The target was a DUF2293 domain-containing protein from Lentisphaerota.

Target sequence: MTMKKPAATPETIAVIDRENGLWYQGKTVTPPAGWKFLPSGDAALTRRVKLAGPHWVVNTFYRNKLSAIGLWAPADIIAAEKTRRKQELASPEYQKRLAASRRQRDKKQARYADEFRAAVLAFLDFAPKWSAVAERLADAVTEHAVPVGSGTVARTERISIEERAEAAVIAWMRHQTSNYDKMSVAHISGERRRVRHEINLESRFVLKEYRRGWDVDQRSCPLAKALRRFDREKDRQSD

Starting nanobody, numbered sequentially like the target: QVQLQESGGGLVQPGGSLRLSCAASGTTSLSNSVGWYRQAPGKERELVASIFRFFGTNYAESVEGRFTISRDNVKNTLYLQMNSLKPEDTAMYYCRDYKSESWGQGTQVTVSS

Co-folded model of the target and the binder:
């Protein structure tokens, strides 16, 4: 009677986390003694632990896709790399690079906001007597439409900045001059799209009045009312 | 294009009243977005009152409380009821359909002291 020795699990593998444990090649496996789990979240730390020694990448299924959720690695390697990472993050050289990266991102975001605001003003095309209203509206639209703190990736642009500016103004007016989001609209095919379209047309009619340069009563005008409402909501939220 | 015809203008004493009408004709009717404008000699045309389906009814400050815009969808007619008329209300009054960008020919309102 001969007992078959189990084959040693390779030092570096990928495993799947399932309900009843970790799986490798159709069998459950147990991490070696002295190993700990490092959850994903710090890509630099994870990469260095992988490079420093043996490890098990742990994957799970989420929305029919394999996603890495962390790794098993020797506990002493994880501890050493965490300490090194902590010291690195505290270093003046790292903090200086981080500050420079933030400044560059902020500059890029500011340039985009300026370009977007200019595109809004160009779309508005208000007569000179209404330039103050145009500037006010451009500020409100740009603040709403340019993502605050969006940061790391330039937005993918499927349409031109001019088209985005136009869409942003029309959307801003729709949400600020009507109760569109609170409207009860019958469940008839296309009815919500038809209502949105008509509100957008009314917004364009109002904007055209400012382009013509005729007198527009600032007390009663839907746009002037919307700007005052926007300012009241902004003040209430900052309180 | 929507053909618009204003009526109801005339000469009236200060404090008097007039009711302007604007009828749409042809193959189309008034849209949901309509208004009244006026133009005095030597001045730019200005908004008096408007009706929007979703943005509501709007009045110039100078006429608020004195004028009332309304519409009758059965008769396909836009109205402007003008009360407590003042000399500064003297102007040519125009009907506007915002969707078709149509204007009427105008009707004269004269308020003489």
């Amino acid at each position: 009677m001969t007992m078959k020795k189990p084959a040693a699990t390779p030092e570096t593998i990928a495993v799947i986390d399932r309900e009843n444990g970790l799986w490798y090649q159709g069998k459950t496996v147990t991490p070696p003694a002295g190993w700990k789990f490092l959850p994903s979240g710090d890509a630099a730390l994870t990469r260095r632990v992988k490079l420093a020694g043996p490890h098990w990448v742990v994957n799970t299924f989420y929305r029919n896709k394999l996603s890495a959720i962390g790794l098993w690695a020797p506990a002493d390697i994880i501890a050493a790399e965490k300490t090194r990472r902590k010291q690195e993050l505290a270093s003046p050289e790292y903090q200086k690079r981080l500050a420079a990266s933030r400044r560059q991102r902020d500059k890029k975001q500011a340039r985009y906001a300026d370009e977007f605001r200019a595109a809004v003003l160009a779309f508005l095309d208000f007569a000179p007597k209404w330039s103050a209203v145009a500037e006010r509206l451009a500020d409100a639209v740009t603040e709403h439409a340019v993502p605050v703190g969006s940061g790391t990736v330039a937005r993918t642009e499927r349409i031109s900045i001019e088209e985005r500016a136009e869409a942003a103004v029309i959307a801003w007016m729709r949400h600020q001059t009507s109760n569109y989001d609170k409207m009860s609209v019958a469940h008839i095919s296309g009815e919500r799209r038809r209502v949105r379209h008509e509100i957008n047309l009314e917004s364009r009619f109002v904007l055209k009045e400012y382009r013509r340069g005729w007198d527009v009563d600032q007390r009663s005008c839907p746009l002037a009312k919307a700007l005052r409402r926007f300012d009241r909501e902004k003040d209430r939220q900052s309180d | 294009q929507v053909q618009l015809q204003e009526s109801g203008g005339g000469l009236v004493q200060p404090g008097g009243s007039l009711r302007l009408s604007c009828a749409a004709s042809g193959t189309t009717s008034l849209s949901n977005s309509v208004g009244w404008y006026r133009q005095a000699p030597g001045k730019e045309r200005e908004l008096v009152a408007s009706i929007f389906r979703f943005f509501g009814t709007n009045y110039a400050e100078s006429v608020e409380g004195r004028f009332t815009i309304s519409r009758d969808n059965v008769k396909n007619t836009l109205y402007l009821q003008m009360n407590s008329l003042k000399p500064e209300d003297t102007a040519m009054y125009y009907c506007r359909d915002y969707k078709s960008e149509s204007w009427g020919q105008g009707t004269q309102v004269t308020v003489s002291s």

All structures and outcomes here are model-based predictions, untested by experiment.

The first round combined the nanobody mutations R53->K and R96->L. In CDR2, R53 formed a salt bridge with the target's E198 and a backbone hydrogen bond to E202, while R96, in CDR3, lay near the target's like-charged R212. Predicted binding got worse, so the starting design remained the incumbent. K53 kept both bonds but approached the target's positive R194, L96 met its F205, and the binder's N32 lost hold of E198. Either mutation could have been responsible.

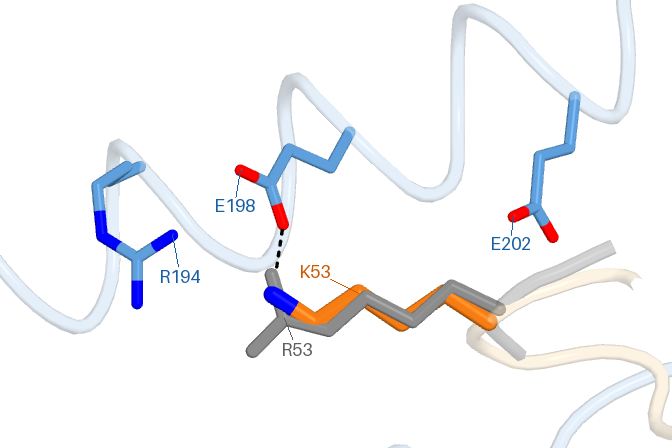
R53->K beside target R194, E198 and E202, with the old side chain gray, the new one orange and target residues blue. Each close-up shows one of several predicted models, with close polar atoms joined by dashes; the discussion ignores those that don't recur across predictions.

Y98->M replaced a CDR3 ring that rested on the target's helical F205. It seemed to leave predicted affinity intact and was not kept. Methionine also reached F205, suggesting that a flexible nonpolar chain could stand in for the ring.

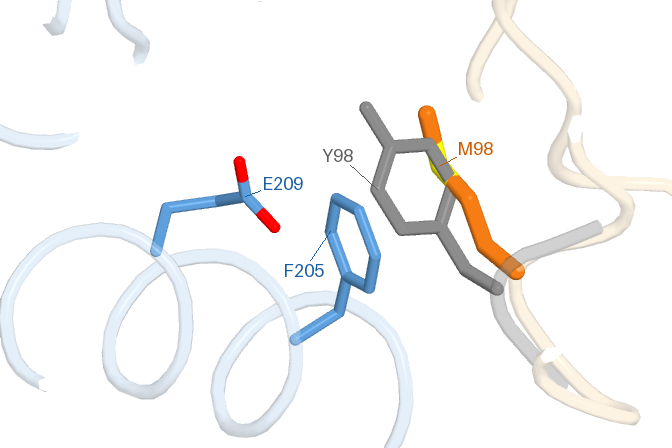
Y98->M near target F205 and E209.

Y98->Q placed an amide at the same F205 contact. Against the incumbent, it likely lost on modelled binding. Glutamine still touched F205, and the binder's R96 even gained a salt bridge to the target's E209, but a polar group was probably a poorer partner for the phenyl ring.

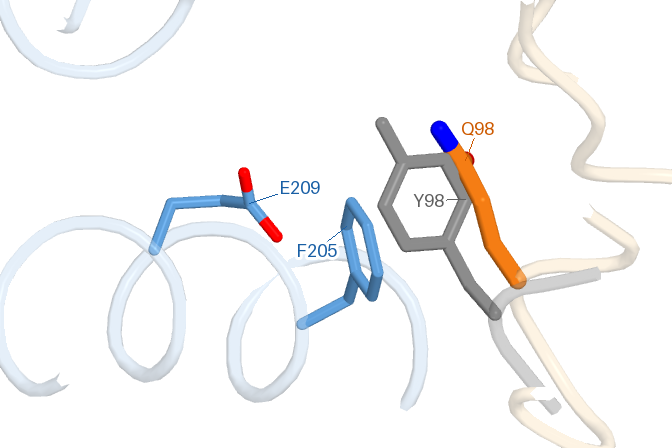
Y98->Q near target F205 and E209.

F54->A removed a CDR2 ring nestled among the target's M183, V195, E198, I199 and E202. The complex was predicted to form far less readily. No reliable binding arrangement emerged, presumably because a methyl group could not fill this largely hydrophobic site.

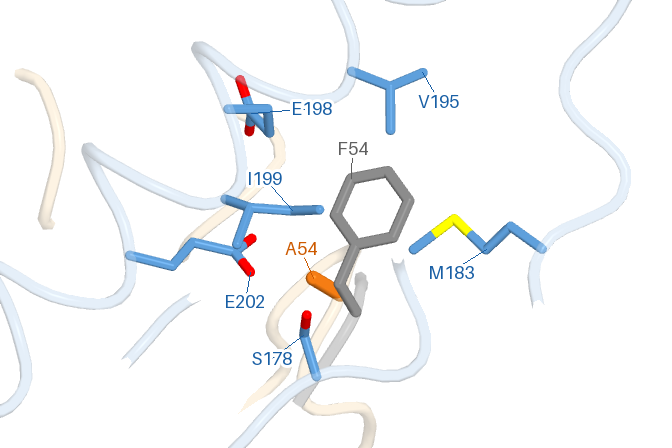
F54->A amid target M183, V195, E198, I199 and E202.

F55->L altered the next ring, which touched the target's T177, I199, E202, S203, V206 and P222. It appeared inconsequential for predicted binding and was set aside. Leucine retained T177, E202, P222 and the backbone hydrogen bond to E202, so the ring's wider reach seemed dispensable.

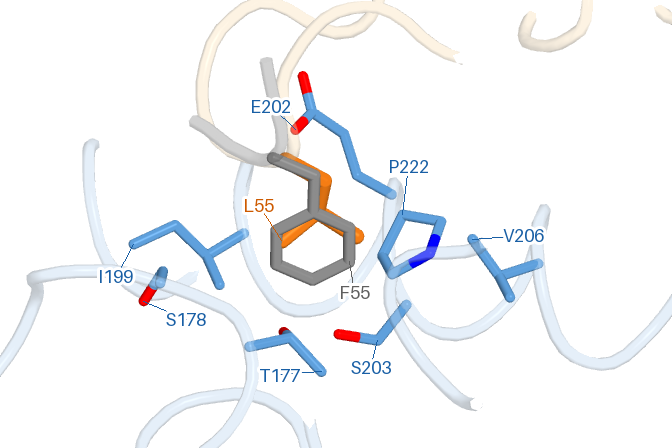
F55->L among target T177, I199, E202, S203, V206 and P222.

R53->H was then paired with F55->L, changing both the salt bridge to the target's E198 and the ring beside its P222. In the model, this mutant looked like a wash, and the incumbent stayed. Histidine hydrogen-bonded to E198 and leucine behaved as before, implying that the salt bridge was replaceable.

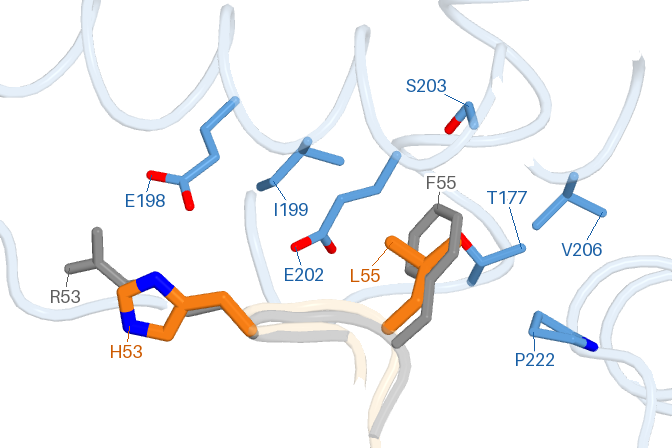
R53->H and F55->L with target T177, E198, E202 and P222.

R53->K and F55->Y changed those same two residues, both of which bonded to the target's E202 through the backbone. Predicted binding got much worse. The model could not settle on a placement, leaving no contacts to explain the loss or divide the blame.

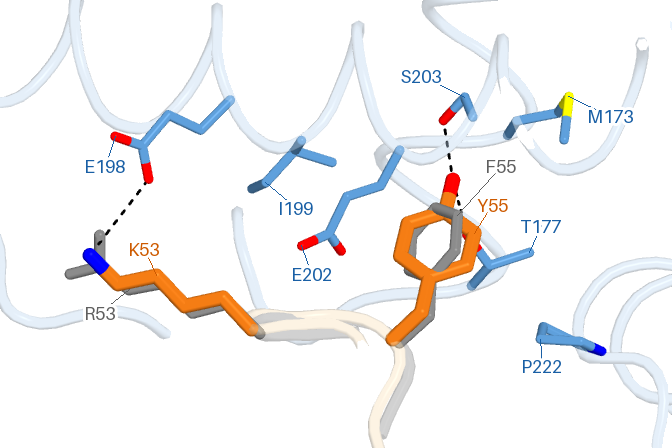
R53->K and F55->Y with target T177, E198, E202 and S203.

Y59->K changed a CDR2 residue with a backbone hydrogen bond to S220 in a target loop. It seemed to enhance predicted affinity, and the mutant became the incumbent. K59 made a backbone-to-backbone bond with the target's D217 instead, and the framework's L47 gained contact with target W214. A positive charge may have suited a loop carrying D215 and D217, although lysine formed no salt bridge.

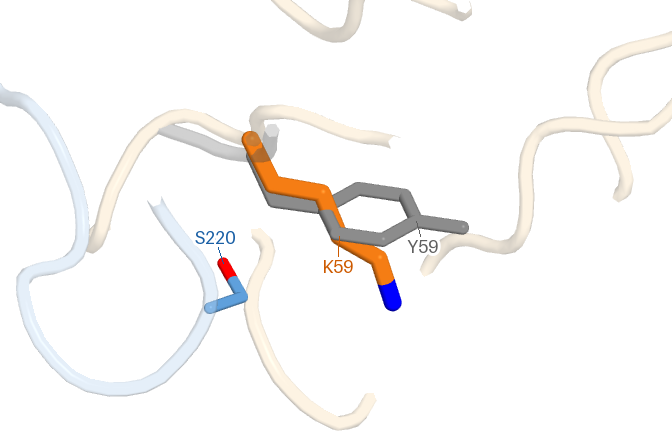
Y59->K near target S220, with the old binder overlaid on the new pose.

F55->L and Y98->M were next applied together to the K59 design, where F55 spanned a target patch from M173 to P222 and Y98 met target F205. Against the incumbent, the pair likely won on modelled binding by a wide margin, and both were carried forward. L55 kept E202 and P222, M98 kept F205, and the binder's R53 lost its salt bridge. These contacts did not explain the gain. Each mutation had been neutral in the starting design, so the benefit may have depended on their pairing or on K59.

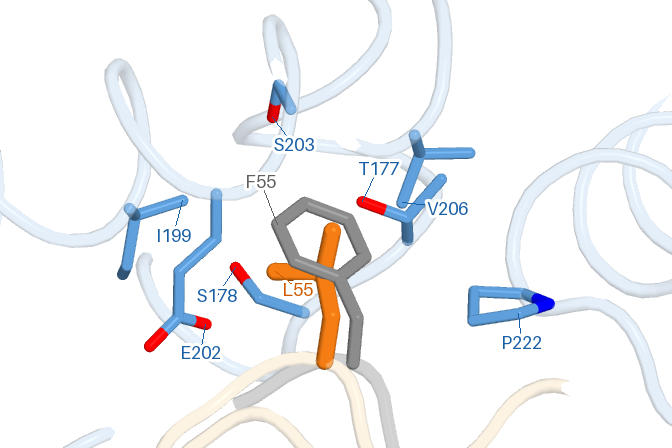
F55->L among target T177, I199, E202, V206 and P222.

L55->Y came with T57->N. L55 lay against the target's E202 and P222, while T57 only grazed its S220 and P222. The complex was predicted to form far less readily. Tyrosine made broader contact, including hydrogen bonds to target T177 and S203, while N57 found no lasting partner. The binder shifted, however, and its R45 and L47 lost their hold on target W214. Local gains may have come at the expense of the overall fit, though neither mutation was isolated.

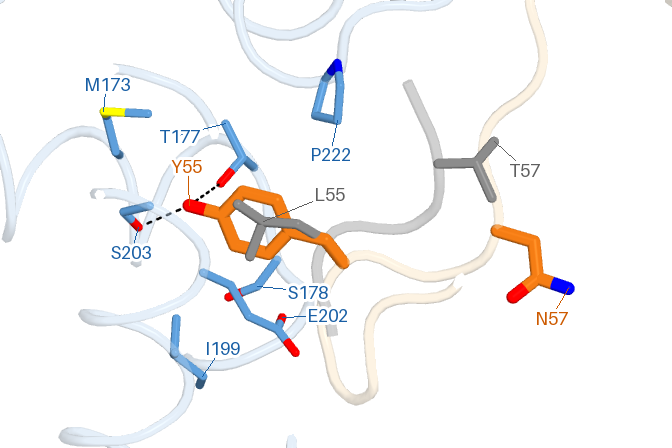
L55->Y and T57->N with target T177, E202, S203 and P222.

K59->Y and M98->F changed the residues contacting the target's D217 backbone and F205, respectively. The pair appeared unfavorable to predicted binding. F98 still met F205, but Y59 returned to target S220 and the binder shifted, again losing the R45 and L47 contacts with W214. That rearrangement was a plausible cause.

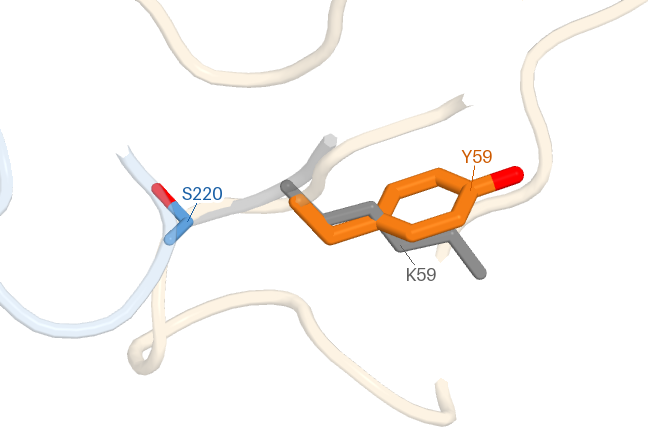
K59->Y near target S220, with the old binder overlaid on the new pose.

K59->Y was then made alone, at the residue bonded to the target's D217. In the model, this mutant looked like a large step backward. The same switch to S220 and the same framework losses followed, suggesting that lysine helped seat the nanobody against the target loop. Why the loss was smaller alongside F98 was unclear.

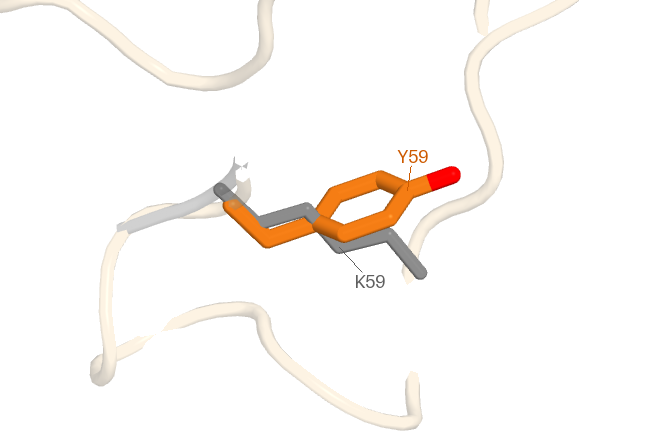
K59->Y, with the old binder overlaid on the new pose and no target residue close enough to draw.

With M98->L, at the residue facing the target's F205, predicted binding stayed about where it was, and methionine was retained. Leucine preserved the contact, consistent with a site that accepted several hydrophobic shapes.

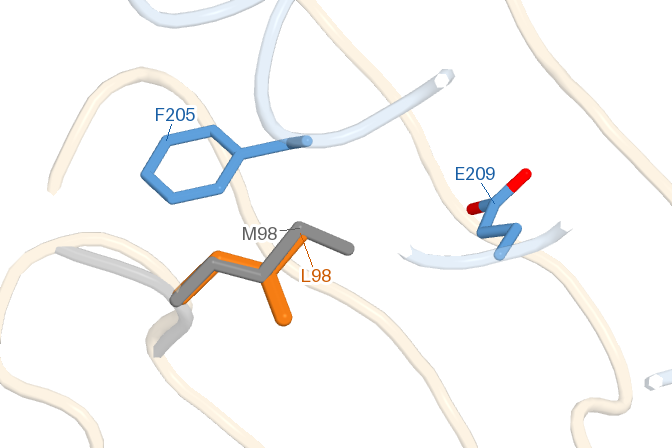
M98->L near target F205 and E209.

F54->Y added a hydroxyl to the ring lodged by the target's M183, V195 and I199. It seemed to leave predicted affinity intact and was not adopted. Tyrosine kept all of that ring's contacts, so the site apparently valued bulk and tolerated a polar tip.

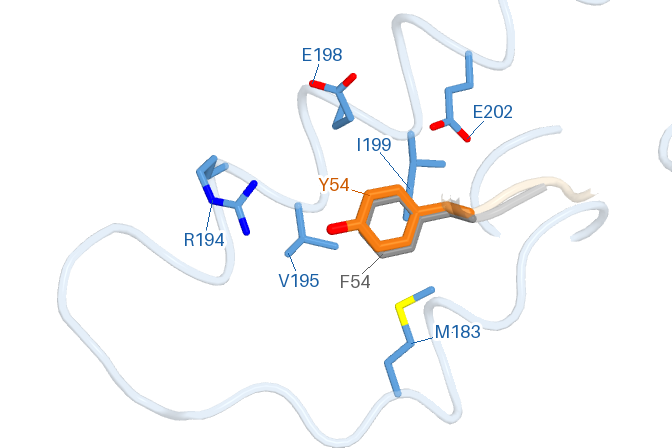
F54->Y amid target M183, V195, E198, I199 and E202.

S50->P replaced a CDR2 serine hydrogen-bonded to the target's E209. Against the incumbent, it likely tied on modelled binding, and serine stayed. Proline touched target S220, and the binder shifted, losing the R45 and L47 contacts with W214. New framework contacts, from Y37 to target E209 and from E44 to W214, may have compensated. A shift was therefore not always costly.

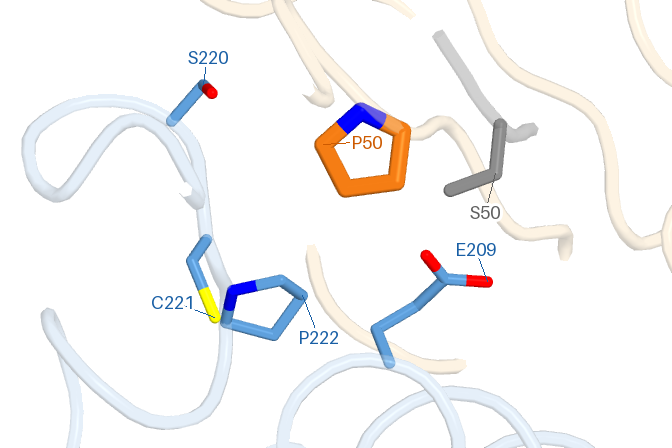
S50->P near target E209, S220, C221 and P222.

S33->W and L55->N changed a small CDR1 residue against the target's F205 and the leucine against its E202 and P222. The complex was predicted to form far less readily, with no dependable placement. Crowding by tryptophan or the loss of leucine's nonpolar surface could each have been the reason.

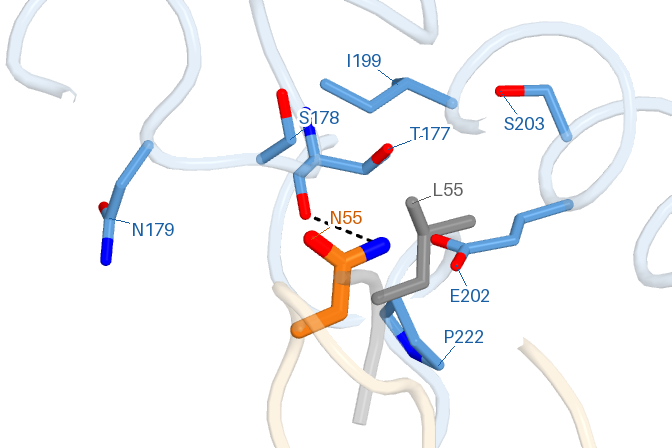
L55->N among target T177, I199, E202, S203 and P222.

The best design overall came from the ninth round, carrying F55->L, Y59->K and Y98->M. Its predicted binding was far better than the starting design's, and its interface was modelled with confidence.

Final sequence: QVQLQESGGGLVQPGGSLRLSCAASGTTSLSNSVGWYRQAPGKERELVASIFRFLGTNKAESVEGRFTISRDNVKNTLYLQMNSLKPEDTAMYYCRDMKSESWGQGTQVTVSS

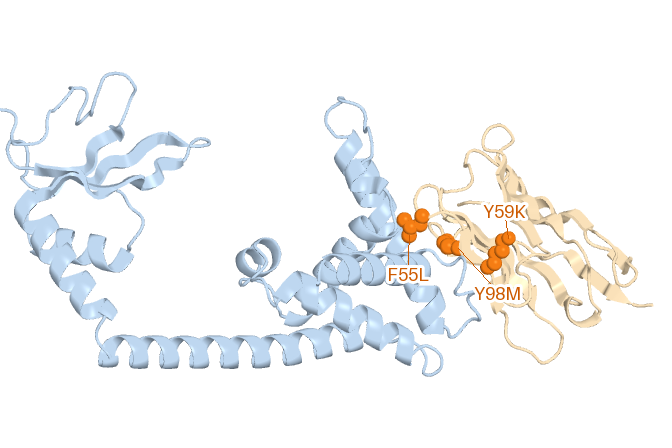
The final complex, with the target pale blue, the binder pale orange and side chains that differ from the start as orange spheres.

The predictions favored an interface centered on CDR2. Binder position 54 needed bulk, supplied by phenylalanine or tyrosine, against the target's M183, V195 and I199, while the backbone at 53 to 55 bonded to target E202. Lysine was preferred to tyrosine at 59, accompanying a backbone bond to target D217 and framework contacts with W214. With K59 present, the favored pairing was leucine at 55, beside target P222, and a hydrophobic chain at 98, methionine or leucine, against target F205.

The changes to avoid were alanine at 54, glutamine at 98 and a return to tyrosine at 59. K53, W33, N57, L96 and tyrosine or asparagine at 55 warranted caution, though they appeared only in unfavorable pairs. Extra contacts and salt bridges did not by themselves improve predicted binding, and mutations that were neutral alone proved worth retesting together in a new background.